Q: What surface of the target does this binder cover?

A: The target is a lipocalin-like domain-containing protein from Flavobacteriales. The 91-residue minibinder lays its second and third helices across a patch of strands, the neighbouring loops and a short helical stretch. All structures and outcomes here are model predictions, and experiments might show something different.

Q: Here is the target: MSRKNLAYLIVFAFFLSFCSLKNEEDVINEHAIIGTWHWKESRGGFSGNEIVTPESTGVTIKLVFGANKKVIVFTNDVETGIYEYTVKMGKTIFDNELHYLLNFNQMSYVILNVDNKEMSIQDNFPDGYVLTYTK

And here is the starting binder: SEEIEEIEEILEEMEELLDELEEAIERRRASGGRDPEAQAEIRQLLAELFKLLEALRQQLAPVRNRGMPEDVRARAREVSERFNELLREAQ

Structure prediction before any mutation:
């Protein structure tokens, strides 16, 4: 029984643990977005300095992400769409680095942050918005 | 292309609504800030402009592959800047 075989098994077990952590991170990120989110503001746009809010427009938006991989969109308390969503690692149009991408309704968003109070996502195209939602 | 033409149509409609919004804001201002009909019109125009903005964003997704001419992009920036300015004035 060679010591090289034991060392290889230990290194292989370490890589499996790393893969498990990546899978848990994907599940944790998806878990973090499940629930009801209220649109707070959108910033940026073509000019780069736009601020659009429910207060400024008189429009409310609510997103309901389910564990069933569906998101329900409400506009002014009226359901306006039900879509499948995905959260996957991918490259943005802005750089070649991996980011978490939220996809639904033929749109792609870079997830900038998400916690139990707030979520910020960025349009994955030039001159788009950074959108902020609250729970 | 078809996608650019749709973007240009959205921008034209936004420009028309922005003219109407500016006029409604001025009527509200001229009344000393109390004109329920002007205020209702402002709210309606802002919601319509927001809907067009969302439609514009939907059209931008396929054009992100370098289909938009510079003059269309500049027009979109100008419309967006005007919308942002009138949003602030509408408050």
């Amino acid at each position: 029984m060679s010591r090289k075989n034991l060392a290889y098994l230990i290194v292989f077990a370490f890589f499996l643990s790393f893969c498990s952590l990546k899978n848990e991170e994907d599940v944790i990120n998806e878990h973090a977005i499940i629930g009801t989110w209220h649109w707070k503001e959108s910033r940026g746009g073509f000019s780069g300095n736009e601020i659009v809010t429910p207060e400024s427009t008189g429009v409310t938006i609510k997103l309901v992400f389910g564990a069933n991989k569906k998101v329900i969109v409400f506009t002014n308390d009226v359901e306006t769409g039900i879509y499948e969503y995905t959260v996957k690692m991918g490259k943005t149009i802005f750089d070649n680095e991996l980011h978490y991408l939220l996809n639904f309704n033929q749109m792609s968003y870079v997830i900038l942050n998400v916690d139990n109070k707030e979520m910020s996502i960025q349009d994955n195209f030039p001159d788009g918005y950074v959108l902020t939602y609250t729970k | 292309s078809e996608e650019i033409e749709e973007i240009e149509e959205i921008l034209e409609e936004m420009e028309e609504l922005l003219d109407e919004l500016e006029e409604a804001i001025e009527r509200r201002r001229a009344s000393g800030g109390r004109d329920p009909e002007a205020q209702a019109e402002i709210r309606q125009l802002l919601a319509e402009l927001f809907k067009l903005l969302e439609a514009l964003r939907q059209q931008l997704a396929p054009v992100r592959n370098r289909g938009m001419p510079e003059d269309v992009r500049a027009r979109a920036r100008e419309v967006s800047e005007r919308f942002n300015e009138l949003l602030r004035e509408a408050q």

Each round alters the best design so far, the parent. Does L46Y, in binder helix 2, weaken the interaction?

A: Yes, the predicted interaction is far weaker, so leucine stays. Both side chains rest against target T57. The larger ring may fit poorly, but the contacts don't explain the loss.

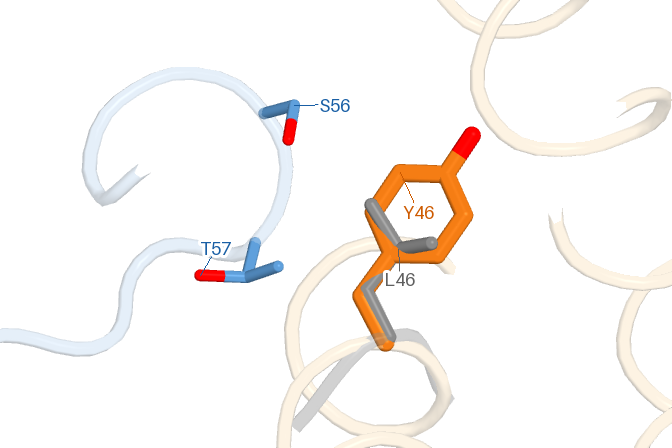
L46Y beside target S56 and T57, with the old side chain gray, the new one orange and target residues blue. Dashes in these pictures mark polar contacts in a single prediction; the discussion ignores those that don't recur across predictions.

Q: Does S80L, in helix 3, compromise recognition of the target?

A: No, predicted recognition is about the same, and the parent stands. Leucine still meets target F46 but cannot make serine's hydrogen bond to target E50. Binder L56 and L60 lose touch with target F46, while binder R64 reaches target I93.

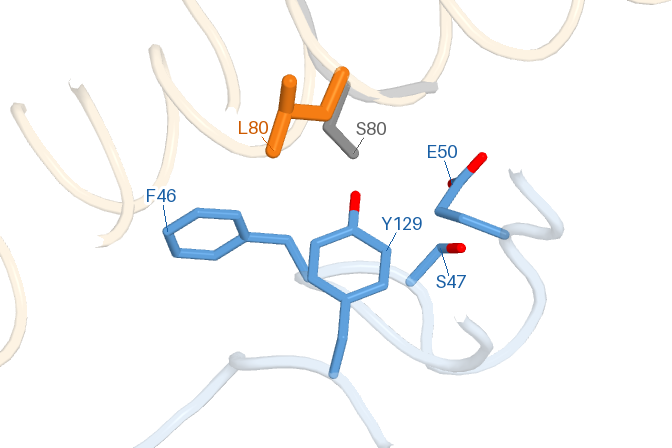
S80L with target F46, S47, E50 and Y129.

Q: How is the thermodynamic favourability of binding affected by R57Q in helix 2 together with A76S in helix 3?

A: It is predicted to fall sharply, so both swaps are dropped. In the parent, R57 forms a salt bridge with target D123 and lies against target M107, F125 and Y129, while binder A76 touches target F46. The variant cannot be placed reliably on the target. Losing the charge pair is a plausible cause, though neither swap is isolated.

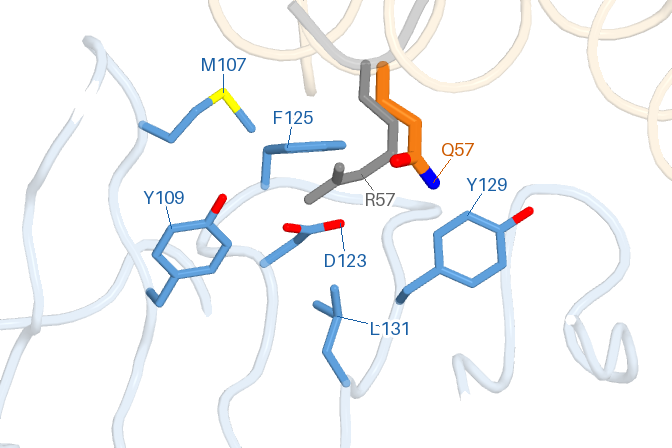
R57Q laid onto the parent's pose, near target M107, D123, F125 and Y129.

Q: Could E81N, in helix 3, give the binder a tighter hold?

A: No, the modelled hold stays similar, and glutamate remains. Either residue only grazes target S47, which suggests the charge contributes little here.

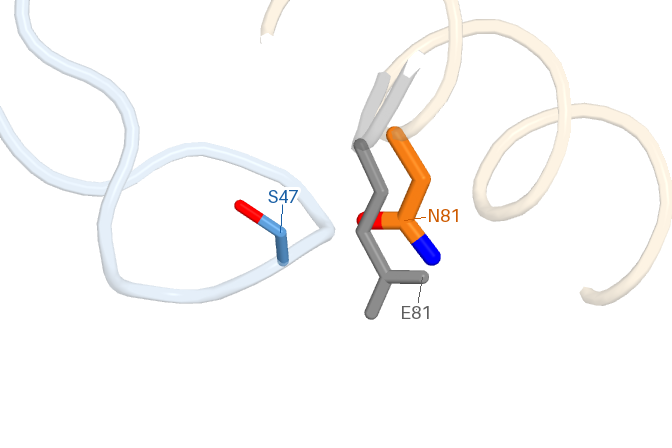
E81N beside target S47.

Q: Does S80G make this a better binder?

A: Yes, it is predicted to, and this variant becomes the parent. Glycine gives up serine's contact with target F46 and its hydrogen bond to target E50, while binder R64 gains target I93. The helices may settle differently, but S80L gains that same contact without benefit, so the cause is unclear.

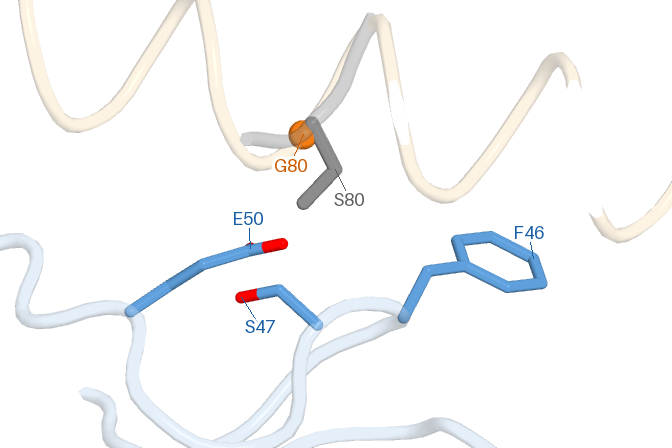
S80G with target F46, S47 and E50.

Q: How do L53Y in helix 2 and R73Y in helix 3 together alter the interaction?

A: The computed interaction is enhanced, and both carry forward. Binder Y53 keeps leucine's contact with target Y129 and adds target F46. Binder Y73 trades a salt bridge with target D127 for a hydrogen bond and also meets target F46. Elsewhere, binder Q58 and R64 gain hydrogen bonds to target N105 and the backbone of target P126, respectively. Surrounding a loop phenylalanine with aromatic rings plausibly helps, but the credit belongs to the pair.

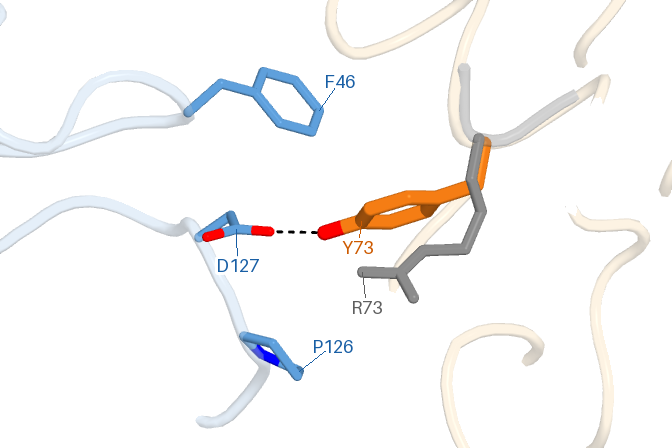
R73Y, with the old binder laid onto the new pose, near target F46, P126 and D127.

Q: Does L46F combined with Y53I weaken the interaction?

A: Yes, it is predicted to weaken greatly, and neither is kept. Isoleucine retains target Y129 but loses tyrosine's contact with target F46. The binder's new phenylalanine leans on target T57, which leucine only brushes in this parent, and binder L87 and Q91 lose contacts with target S56. Either swap could be responsible.

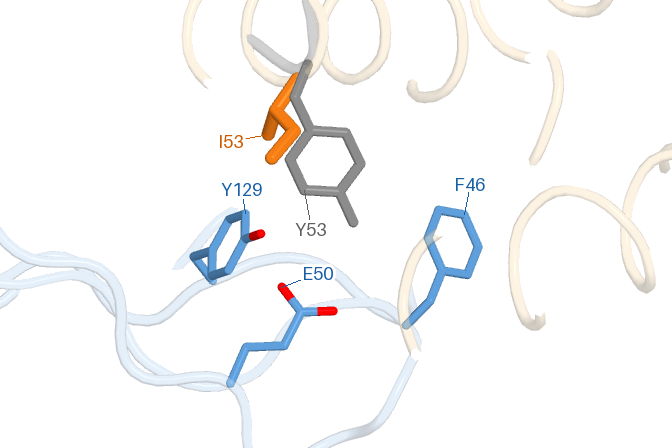
Y53I with target F46, E50 and Y129.

Q: Does Y73Q compromise recognition?

A: Yes, modelled recognition suffers badly, so tyrosine stays. Glutamine makes no lasting contact with the target, whereas tyrosine engages both target F46 and D127. It probably lacks the surface and reach to do either job.

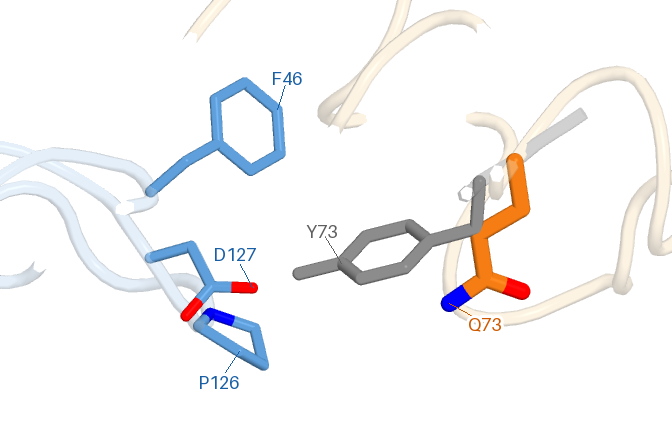
Y73Q with target F46, P126 and D127.

Q: What does R57E do to the favourability of binding?

A: It goes down steeply in the prediction, and arginine is retained. The parent's R57 pairs with target D123 and rests on target Y129, while the variant has no dependable bound arrangement. Like charges would be expected to repel here. Together with the round containing neutral R57Q, this points to a need for the positive charge.

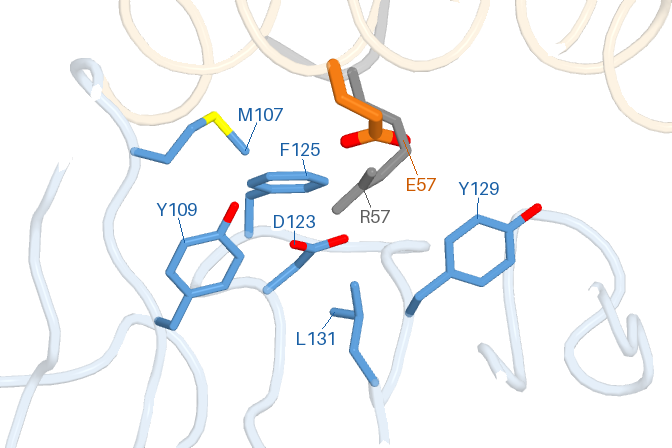
R57E laid onto the parent's pose, near target M107, D123, F125 and Y129.

Q: Could going back with G80S tighten the hold?

A: No, the expected hold is similar, so glycine stays. Serine sits against target F46, which glycine only skims, while binder Y53 loses that ring. Glycine's earlier advantage seems to depend on the surrounding sequence.

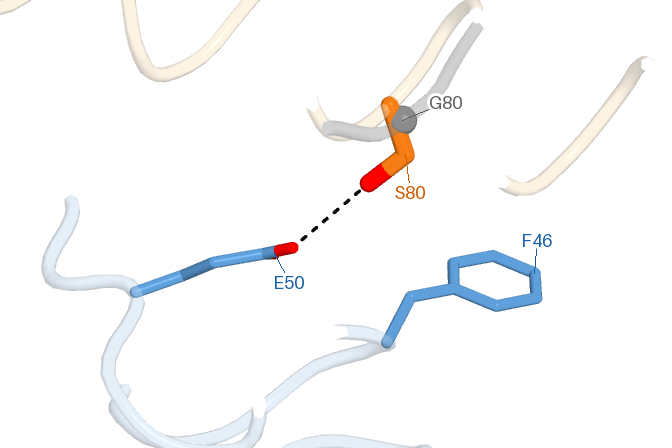
G80S beside target F46 and E50.

Q: Does N84L, in helix 3, make a better binder?

A: No, a far worse one by prediction, and it is discarded. Leucine still lies against target E50 but cannot hydrogen-bond to it as asparagine does. Binder R64 and R77 also lose polar links to target P126 and D127, respectively. This spot appears to need a hydrogen-bonding group.

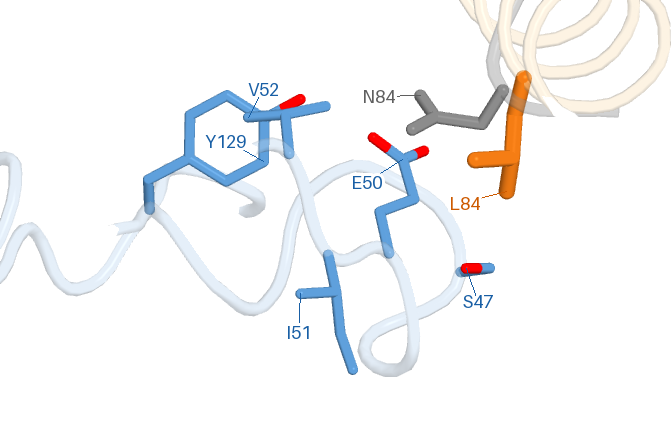
N84L among target S47, E50, I51, V52 and Y129.

Q: State how L60S, in helix 2, alters the interaction.

A: The predicted interaction is enhanced, giving a new parent. Both residues make only glancing contact with target F46, and the gains appear nearby: binder L56 now meets that ring, and binder Y53 touches and hydrogen-bonds to target E50. A smaller side chain may give its neighbours room to settle.

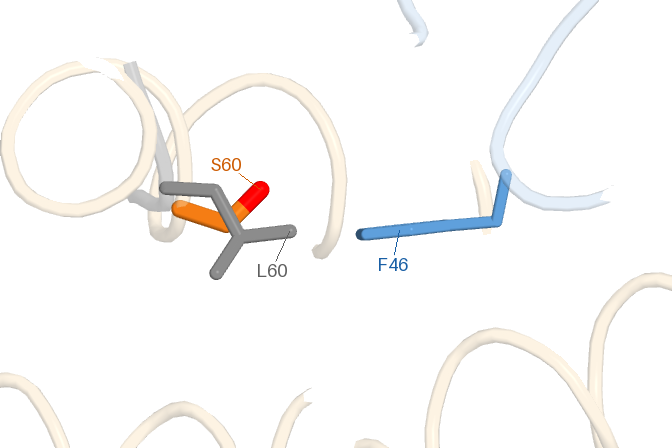
L60S beside target F46.

Q: Does the reversal Y73R weaken the interaction?

A: No, the computed interaction is essentially unaffected, and the parent keeps tyrosine. Arginine loses target F46 but restores the salt bridge to target D127, while binder M68 picks up the ring. Arginine and tyrosine both engage that aspartate and glutamine doesn't, which may explain their ranking. It also hints that L53Y matters more in the earlier pair, though the parent now differs.

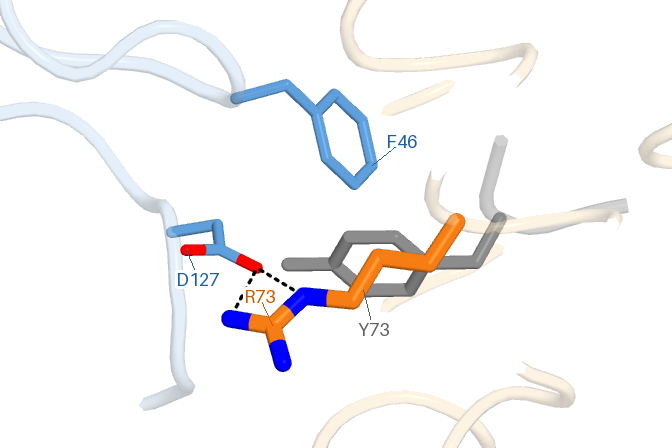
Y73R with target F46 and D127.

Q: Does L46S compromise recognition?

A: No, predicted recognition hardly changes, and leucine remains. Serine also touches target T57, although binder L87 and Q91 lose contacts with target S56. This position seems to tolerate a small residue more readily than an aromatic one.

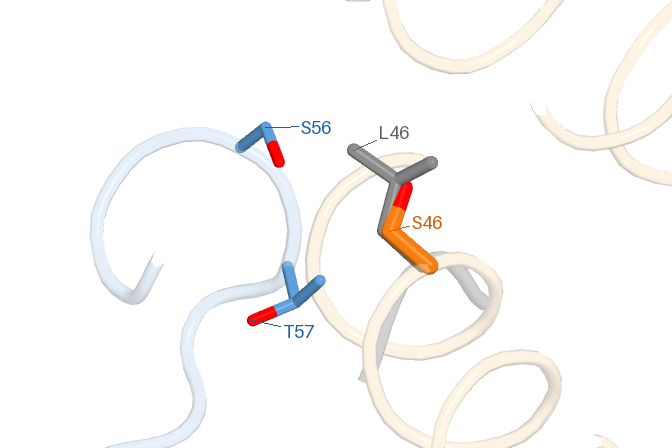
L46S beside target S56 and T57.

Q: How does the favourability of binding respond to Q58T plus R64Y, both in helix 2?

A: It drops a long way in the model, so neither carries forward. Threonine keeps target M107 but loses glutamine's hydrogen bonds to target N105. Tyrosine touches only target P126, whereas arginine also contacts target F46 and F125 and hydrogen-bonds to the target backbone at P126 and D127. Both swaps remove polar links, and their shares of the loss can't be separated.

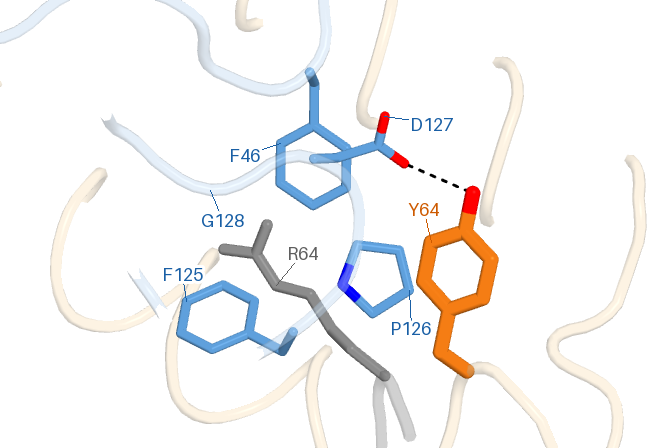
R64Y with target F46, F125, P126, D127 and G128.

Q: Could E81D give a tighter hold?

A: No, the predicted hold stays similar, and the parent stands. The shorter aspartate scarcely reaches target S47, where glutamate rests. Binder N84 exchanges hydrogen bonds to the backbone of target N49 and I51 for one to the N49 side chain, apparently at little cost.

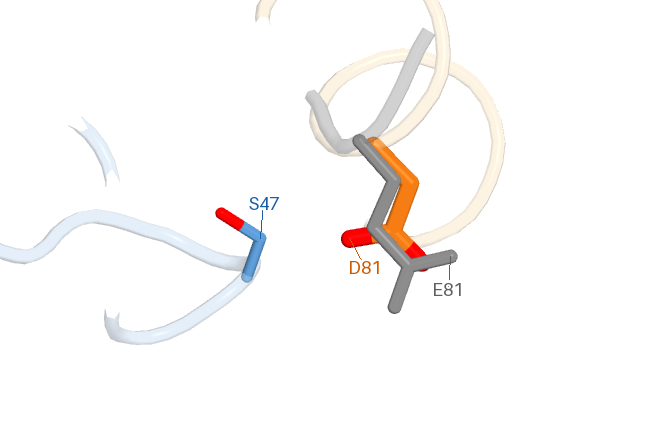
E81D beside target S47.

Q: Which design comes out best overall?

A: The one carrying L53Y, L60S, R73Y and S80G. It is predicted to bind far better than the start, with a confidently modelled interface. Its sequence is: SEEIEEIEEILEEMEELLDELEEAIERRRASGGRDPEAQAEIRQLLAELFKLYEALRQQSAPVRNRGMPEDVYARAREVGERFNELLREAQ

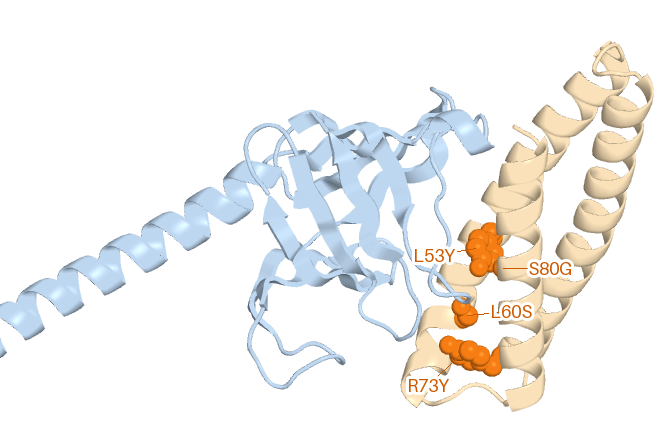
The whole final complex, with the target pale blue, the binder pale orange and side chains that differ from the start as orange spheres.

Q: What does this target want from a binder?

A: The predictions favor arginine at binder position 57, opposite target D123, and side chains gathered around target F46, including tyrosine at binder position 53. Binder position 73 does well with tyrosine or arginine, either of which reaches target D127. Hydrogen bonds to the target's loops are favored from binder N84 and, judged as a pair, Q58 and R64. Binder F50 covers the hydrophobic patch of target W39, V52, V59 and I61, though no round tests it.

On the binder, serine is preferred to leucine at 60, glycine at 80 helps in some settings, and 81 accepts the polar alternatives tried. The predictions argue against a bulky ring at 46, an acid at 57, glutamine at 73 and leucine at 84.